The target was a DUF465 domain-containing protein from Chloroflexota.

The target sequence, possibly a single domain of the protein: MPVPAIASDRLVDLHNDLIHYDTVIANQMREYLRGNPINRHKLVIDTELEEALRSFKAETPAEVECRRELLRYKRRIDDVVRELLRVNDDRIVTK

The starting nanobody, numbered sequentially along the chain as the target is: QVQLVESGGGLVQAGGSLRLSCAASGATNRLFATTWFRQAPGKEREFVAAVYHFANITTYLPSVKGRFTISRDNAKNTVYLQMSSLKPEDTAVYYCGGNKLIGSLRAEDYDYWGQGTQVTVSS

Modelled complex:
Amino acid sequence: MPVPAIASDRLVDLHNDLIHYDTVIANQMREYLRGNPINRHKLVIDTELEEALRSFKAETPAEVECRRELLRYKRRIDDVVRELLRVNDDRIVTK
Amino acid sequence: QVQLVESGGGLVQAGGSLRLSCAASGATNRLFATTWFRQAPGKEREFVAAVYHFANITTYLPSVKGRFTISRDNAKNTVYLQMSSLKPEDTAVYYCGGNKLIGSLRAEDYDYWGQGTQVTVSS
């Protein structure tokens, strides 16, 4: 999972963007587990981040592996978002 | 505060099996995932397997997939790692960690740790 020591600045920035997305969704999940209402409109899959990851031109085997791992990381977050959107729970409210 | 306690380690012959346990106590509603890491002498902690408490989603280190199974007993706040087809390279101290992030598998993103349990696989 680690970003290679010689990774490009762009891969580092993409990893930081993933940590931010993870943090946003994790905060929503934390409120849900505490029994608090969360807004459905905040449970959004980040399609711009996915496009940025997919369009990154990986030039070395290390960069190919890193991009693959970052895409797997995003998928793990997206799976939780999809599951939260699927549950029929009155704590997940519209505005 | 969350407290995590590992158990079930020991000495086993190659090809053998062990089941590790990670018992959680305290403010366990703050945990939404439990993750096993391992650390061999002179190496950094390595992700092994994770289970998400919400959706029972699991993920594995590729080299252990098919040999190890992670599971959770919600009633006992306990996560298990069933290890089968053990190899000498699986020898390590195994730690369970509790995280506040969903997708990160990096040890530095974990807030809670147990003290570890030694697994030794002899050839």

None of these binders was made or tested, and all the structures and binding effects are computed predictions.

The first mutant had serine in place of the nanobody's Tyr52, a CDR2 residue with no steady target contact. Relative to the starting design, the change seemed to strongly disfavor complex formation in the prediction. The mutant could not be placed reliably on the target. Direct contacts did not explain this, though the ring may have supported the neighboring loops.

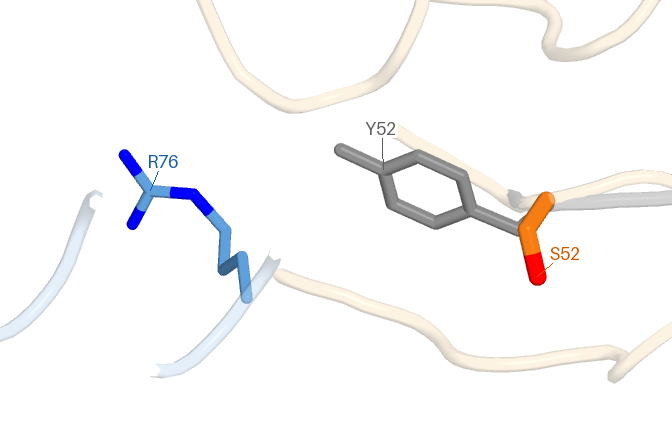
Serine in place of Tyr52, overlaid on the earlier pose near target Arg76, with the old side chain gray, the new one orange and target residues blue. The close-ups each come from a single predicted structure, whose polar contacts are dashed; only those that persist from model to model count as bonds in the text.

In CDR3, phenylalanine went in place of Ser104, which made a backbone hydrogen bond with the target's Asp22. The short version was that binding would likely be much worse. No dependable pose emerged. A backbone bond needs no particular side chain, but it does need a close approach, which a bulky ring probably prevented.

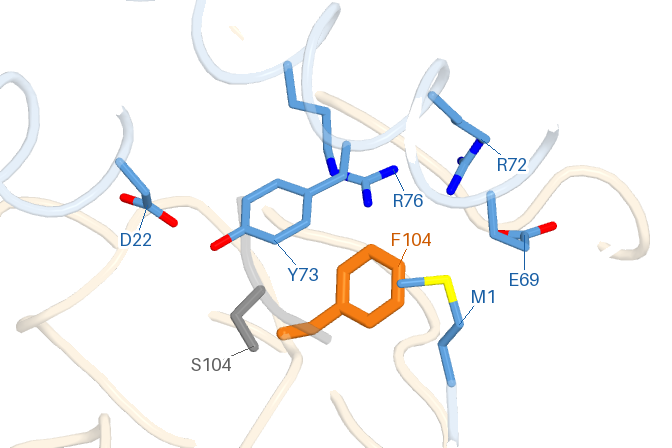
Phenylalanine in place of Ser104, with target Asp22, Arg72, Tyr73 and Arg76.

Next came valine in place of Gly103, whose backbone was hydrogen-bonded to the target's Asp22 and Arg76. The predicted binding call was a large loss, and the position of the nanobody became uncertain. Glycine can adopt backbone angles and fit spaces that a beta-branched residue cannot, and either property might have mattered here.

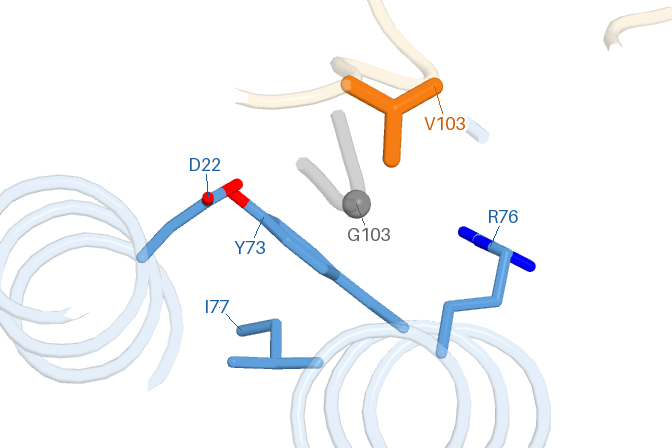
Valine in place of Gly103, overlaid on the earlier pose with target Asp22, Tyr73, Arg76 and Ile77.

Another mutant had methionine in place of Gly103, at the same link to target Asp22 and Arg76. Against the running best, still the starting design, this was predicted to strongly disfavor the complex. Again there was no trustworthy pose. Methionine is flexible and unbranched, so valine's branching was unlikely to have been the whole problem.

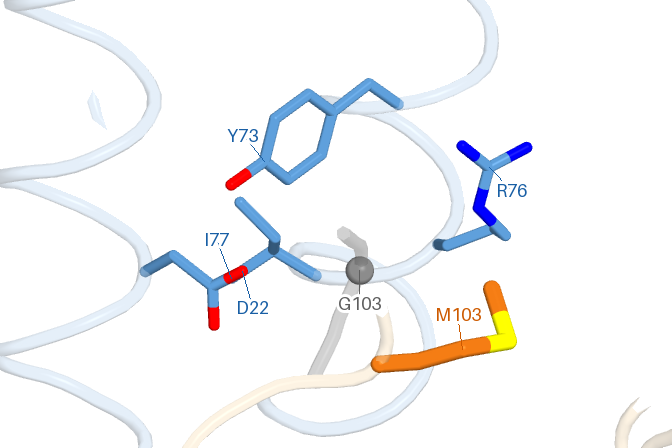
Methionine in place of Gly103, overlaid on the earlier pose with target Asp22, Tyr73, Arg76 and Ile77.

Aspartate was then tried in place of Ser104, the neighboring backbone partner of target Asp22. In short, much worse binding was expected, and the complex could not be modelled with confidence. A carboxylate so near Asp22 may have been repelled. Since neutral phenylalanine had also fared badly, lack of room was a plausible common cause.

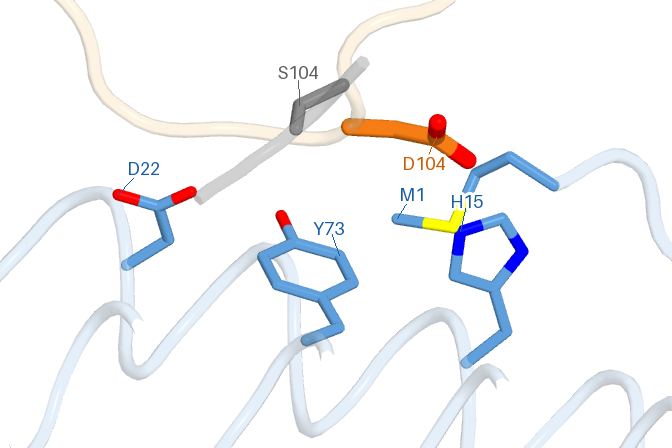
Aspartate in place of Ser104, overlaid on the earlier pose with target Met1, His15, Asp22 and Tyr73.

The following mutant put histidine in place of Leu101, a CDR3 residue lying against the target's Asp22 and Thr23. The computed call was a loss, though milder than the preceding ones. Its placement was also unreliable. Leucine probably covered this stretch of helix better than a flat, polar imidazole could.

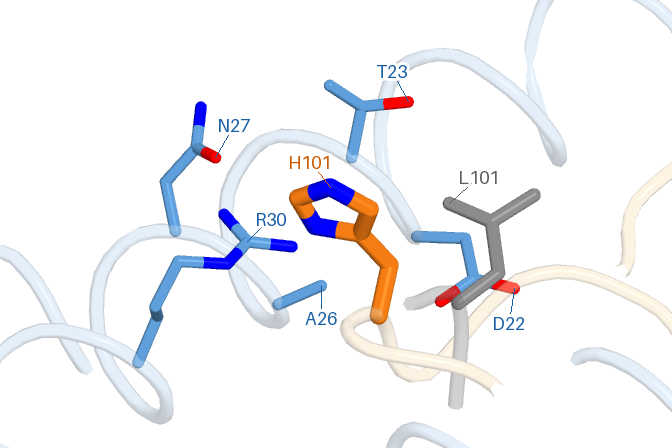
Histidine in place of Leu101, overlaid on the earlier pose with target Asp22, Thr23, Ala26 and Arg30.

Lysine in place of Gly103 brought a positive charge to the residue that bridged target Asp22 and Arg76. Relative to the running best, it seemed to weigh heavily against the modelled complex, and no clear pose was found. Lysine might have paired with Asp22, but Arg76 would tend to repel it. With branched, flexible and charged replacements all faring badly, the simplest reading was that this position had no room for a side chain.

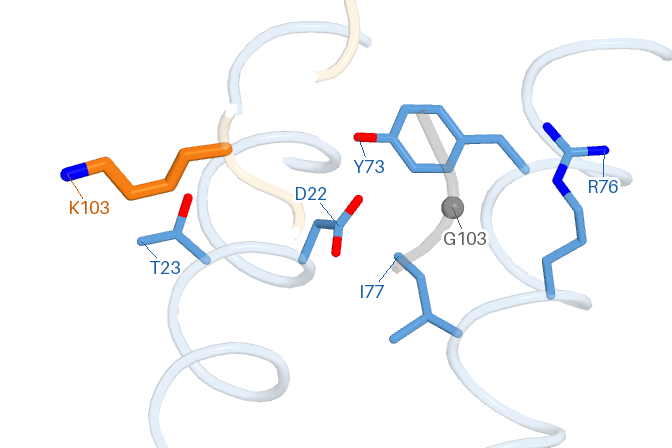
Lysine in place of Gly103, overlaid on the earlier pose with target Asp22, Tyr73, Arg76 and Ile77.

Back in CDR2, histidine went in place of Phe54, which rested on the target's Met29, Tyr32, Glu83, Leu84 and Val87. Put briefly, binding was predicted to be far worse. The mutant had no convincing position on the target. Histidine kept an aromatic ring, but a smaller one with nitrogens that need hydrogen-bond partners, probably a poor match for this largely nonpolar patch.

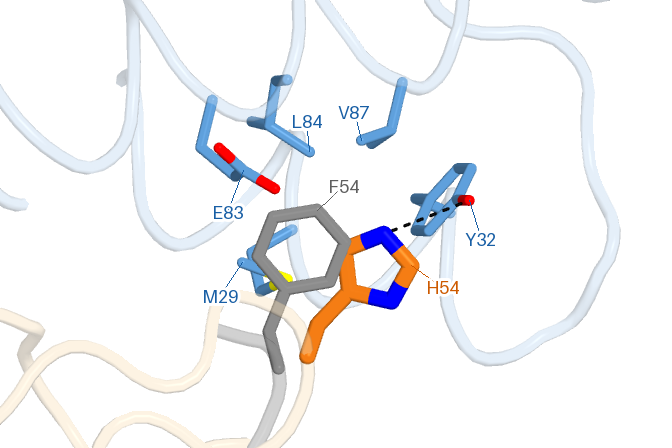
Histidine in place of Phe54, with target Met29, Tyr32, Glu83, Leu84 and Val87.

Serine was then put in place of Ile102 in CDR3. The isoleucine made a backbone hydrogen bond to target Asp22 and nestled among Ile25, Ala26, Ile77 and Val80. The predicted call was a large loss, with no reliable pose. Serine could in principle have kept the backbone bond, so the likelier cost was the loss of a hydrophobic anchor between the target's helical segments.

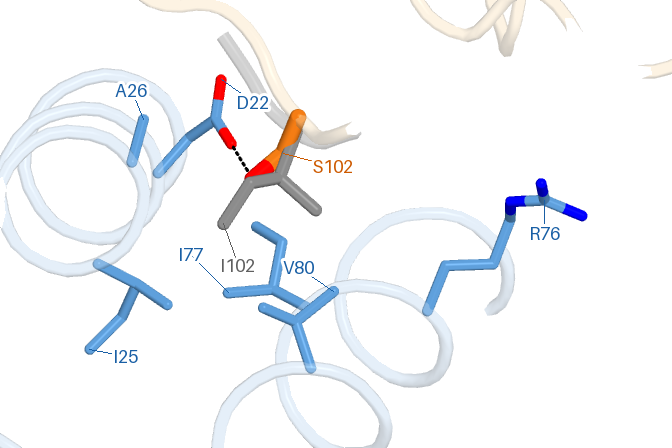
Serine in place of Ile102, with target Asp22, Ile25, Ala26, Ile77 and Val80.

The next change was glycine in place of Ser104, again at the backbone bond to target Asp22. Relative to the running best, it seemed to favor complex formation in the prediction, and this mutant became the running best. Gly104 itself only grazed Asp22 and Tyr73. Elsewhere, the nanobody's Leu105 traded target Arg76 for Tyr73, and its Phe54 picked up Val80. Removing the side chain may have let the loop settle more comfortably, which would fit the poor showing of the larger phenylalanine and aspartate.

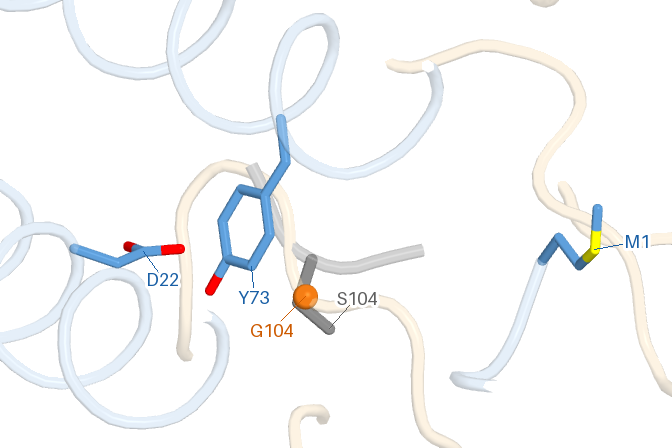
Glycine in place of Ser104, with target Met1, Asp22 and Tyr73.

With Gly104 carried forward, asparagine went in place of Ala55, a CDR2 residue that leaned on the target's Glu83. The short version was likely better binding, and the running best now carried both Gly104 and Asn55. The asparagine made only glancing contact with target Glu83 and Val87, too little to explain the result. Asparagine often suits tight turns, so it may have helped shape the loop beside Phe54.

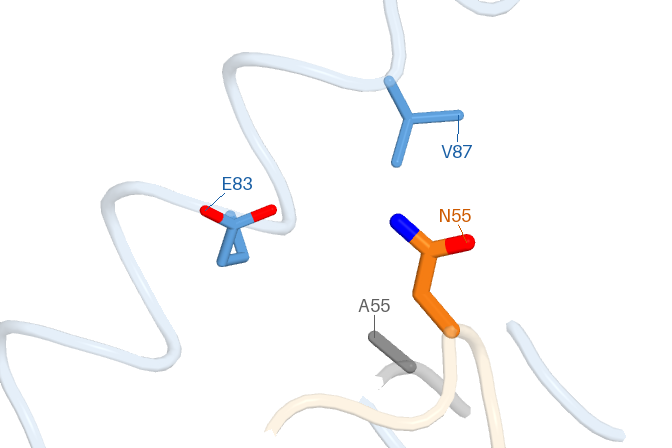
Asparagine in place of Ala55, with target Glu83 and Val87.

One step along CDR2, tyrosine went in place of Asn56, which had no lasting contact with the target. The computed binding call was a large loss, and the pose became uncertain. The contacts offered no explanation, although the loop may have depended on this asparagine for its conformation.

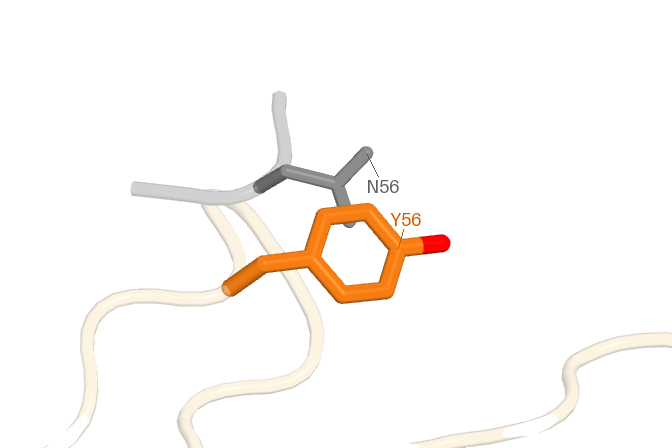
Tyrosine in place of Asn56, with no target residue close enough to be drawn.

Glycine was tried in place of Asn99, near the start of CDR3 and likewise without a steady target contact. Compared with the running best, it was predicted to strongly disfavor the complex, which could not be placed with any assurance. Any effect was presumably indirect. Glycine here might have loosened the base of the loop that presented Ile102 and Gly103.

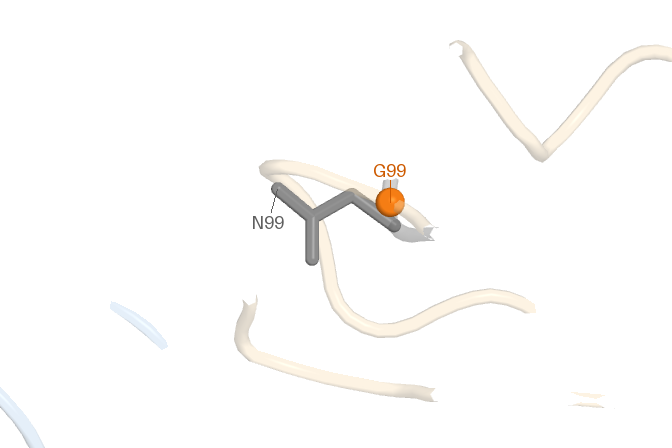
Glycine in place of Asn99, overlaid on the earlier pose, with no target residue close enough to be drawn.

The next mutant had tryptophan in place of Lys100, a CDR3 residue with a backbone hydrogen bond to the target's Arg30. In brief, much worse binding was expected, and no dependable pose emerged. Since the bond involved the backbone, the contacts did not identify a cause. The rigid indole may have crowded the loop or pushed it out of register.

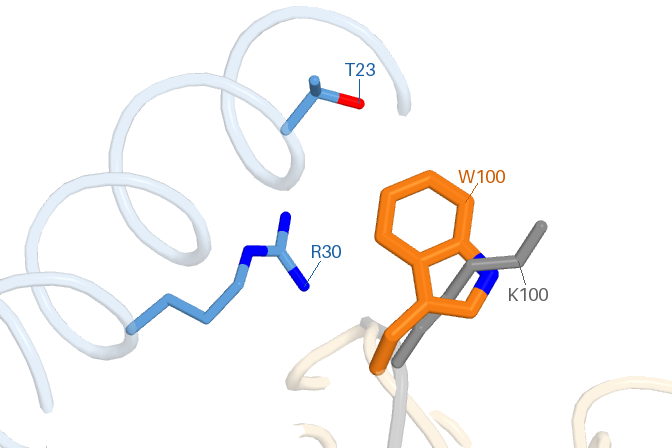
Tryptophan in place of Lys100, with target Thr23 and Arg30.

Tryptophan was also tried in place of Asn55, which only brushed target Glu83 and Val87. The predicted call was a large loss, with the nanobody's placement left in doubt. Such a large ring may not have fitted beside Phe54, or the turn may have missed its asparagine.

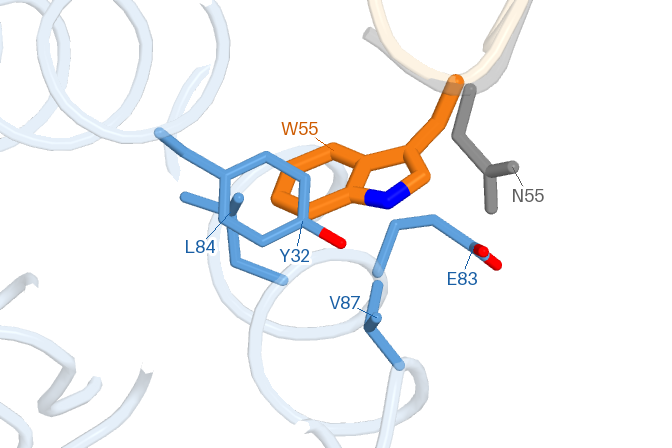
Tryptophan in place of Asn55, overlaid on the earlier pose with target Tyr32, Glu83, Leu84 and Val87.

Histidine in place of Phe54 was then repeated on the running best, where the phenyl ring touched target Met29, Tyr32, Leu33, Val80, Glu83 and Leu84. The change seemed to strongly disfavor the modelled complex, again leaving no credible pose. The same result in both backgrounds supported the idea that this patch preferred a nonpolar ring.

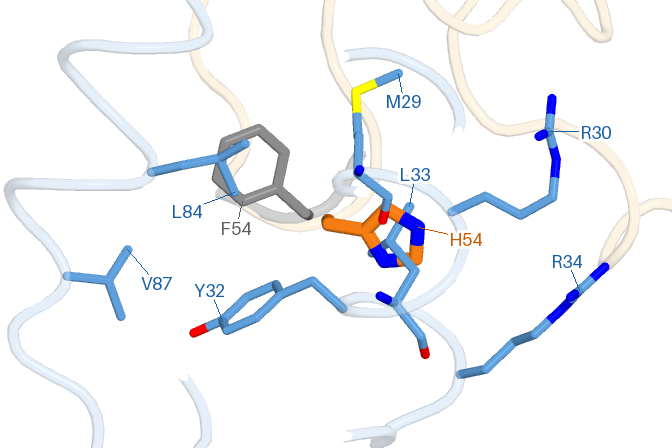
Histidine in place of Phe54, overlaid on the earlier pose with target Met29, Tyr32, Leu33, Leu84 and Val87.

Another mutant had serine in place of Asn55, at its light contact with target Glu83 and Val87. The short version was that binding would likely be far worse, and the pose was unreliable. Bulk could not account for this, and neither could the contacts. Alanine had been workable and asparagine better, while serine and tryptophan both fared badly, so the preference followed neither size nor polarity alone and may have reflected loop geometry.

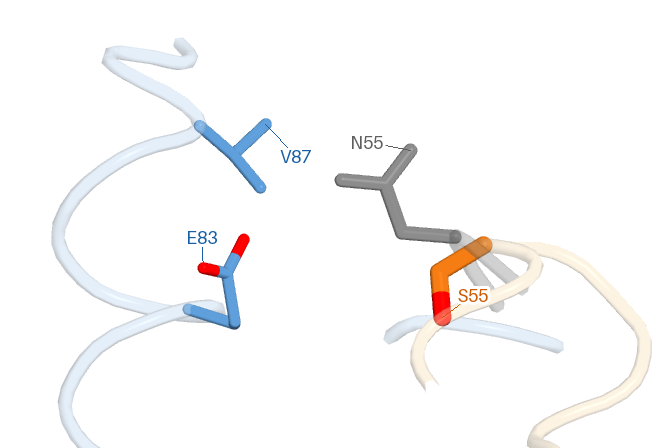
Serine in place of Asn55, overlaid on the earlier pose with target Glu83 and Val87.

Serine in place of Tyr52 was revisited on the running best, in which the tyrosine now lay against the target's Met29 and Val80. The computed binding call was a large loss. Ser52 made no steady target contact, and other contacts disappeared too: the nanobody's framework residues Glu44 and Phe47 lost target Pro2 and Arg76, respectively, and its Phe54 lost Tyr32. The change had also been costly when Tyr52 had no steady contact, so the ring probably helped organize the binding surface as well as covering nonpolar target residues.

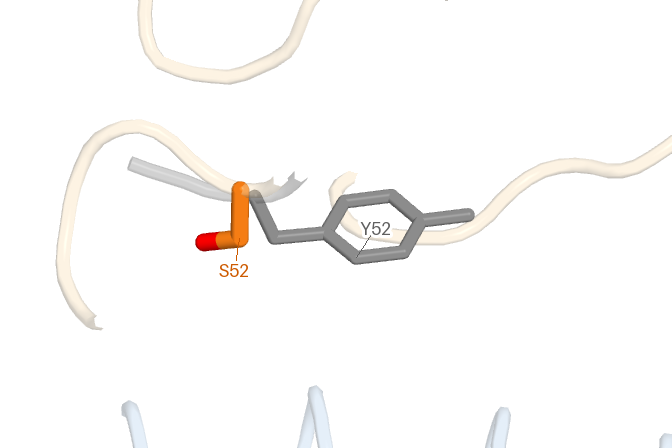
Serine in place of Tyr52, with the earlier nanobody overlaid on the new pose and no target residue close enough to be drawn.

The best design overall had glycine in place of Ser104 and asparagine in place of Ala55. It was predicted to bind far better than the starting nanobody, although its modelled interface was only moderately certain.

Its sequence was: QVQLVESGGGLVQAGGSLRLSCAASGATNRLFATTWFRQAPGKEREFVAAVYHFNNITTYLPSVKGRFTISRDNAKNTVYLQMSSLKPEDTAVYYCGGNKLIGGLRAEDYDYWGQGTQVTVSS

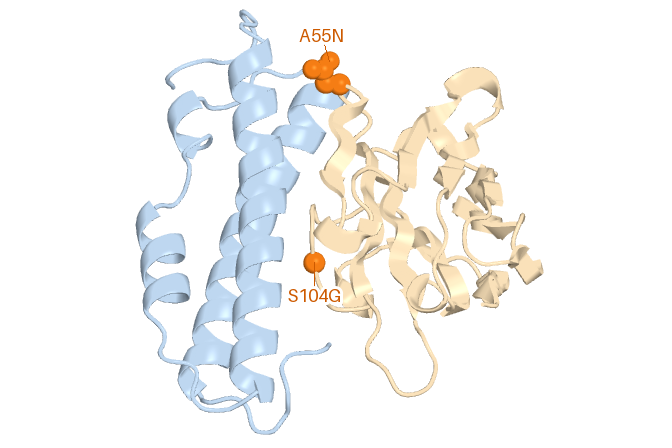
The final complex, with the target pale blue, the nanobody pale orange and the changed positions, Asn55 and Gly104, as orange spheres.

Taken together, the predictions favored hydrophobic anchors on the target's helices, combined with a close approach of the CDR3 backbone. The nanobody's Ile102 sat among target Ile25, Ala26, Met29, Ile77 and Val80, while Phe54, with Tyr52 beside it, covered the patch around Met29, Tyr32, Leu33, Val80 and Leu84. These positions favored substantial nonpolar or aromatic side chains over smaller, more polar ones, and Leu101 was preferred to histidine against target Asp22 and Thr23.

Target Asp22 was the polar center of the final model, hydrogen-bonded to the backbone of the nanobody's Ile102, Gly103 and Gly104. Gly103 also bonded to target Arg76, and the backbone of Lys100 to Arg30. The predictions favored glycine at both 103 and 104, avoiding bulk or charge there, and lysine over tryptophan at 100. They also favored asparagine at nanobody positions 55, 56 and 99, where there was little or no target contact but every replacement tried for it was costly, probably because these residues held the loops in shape.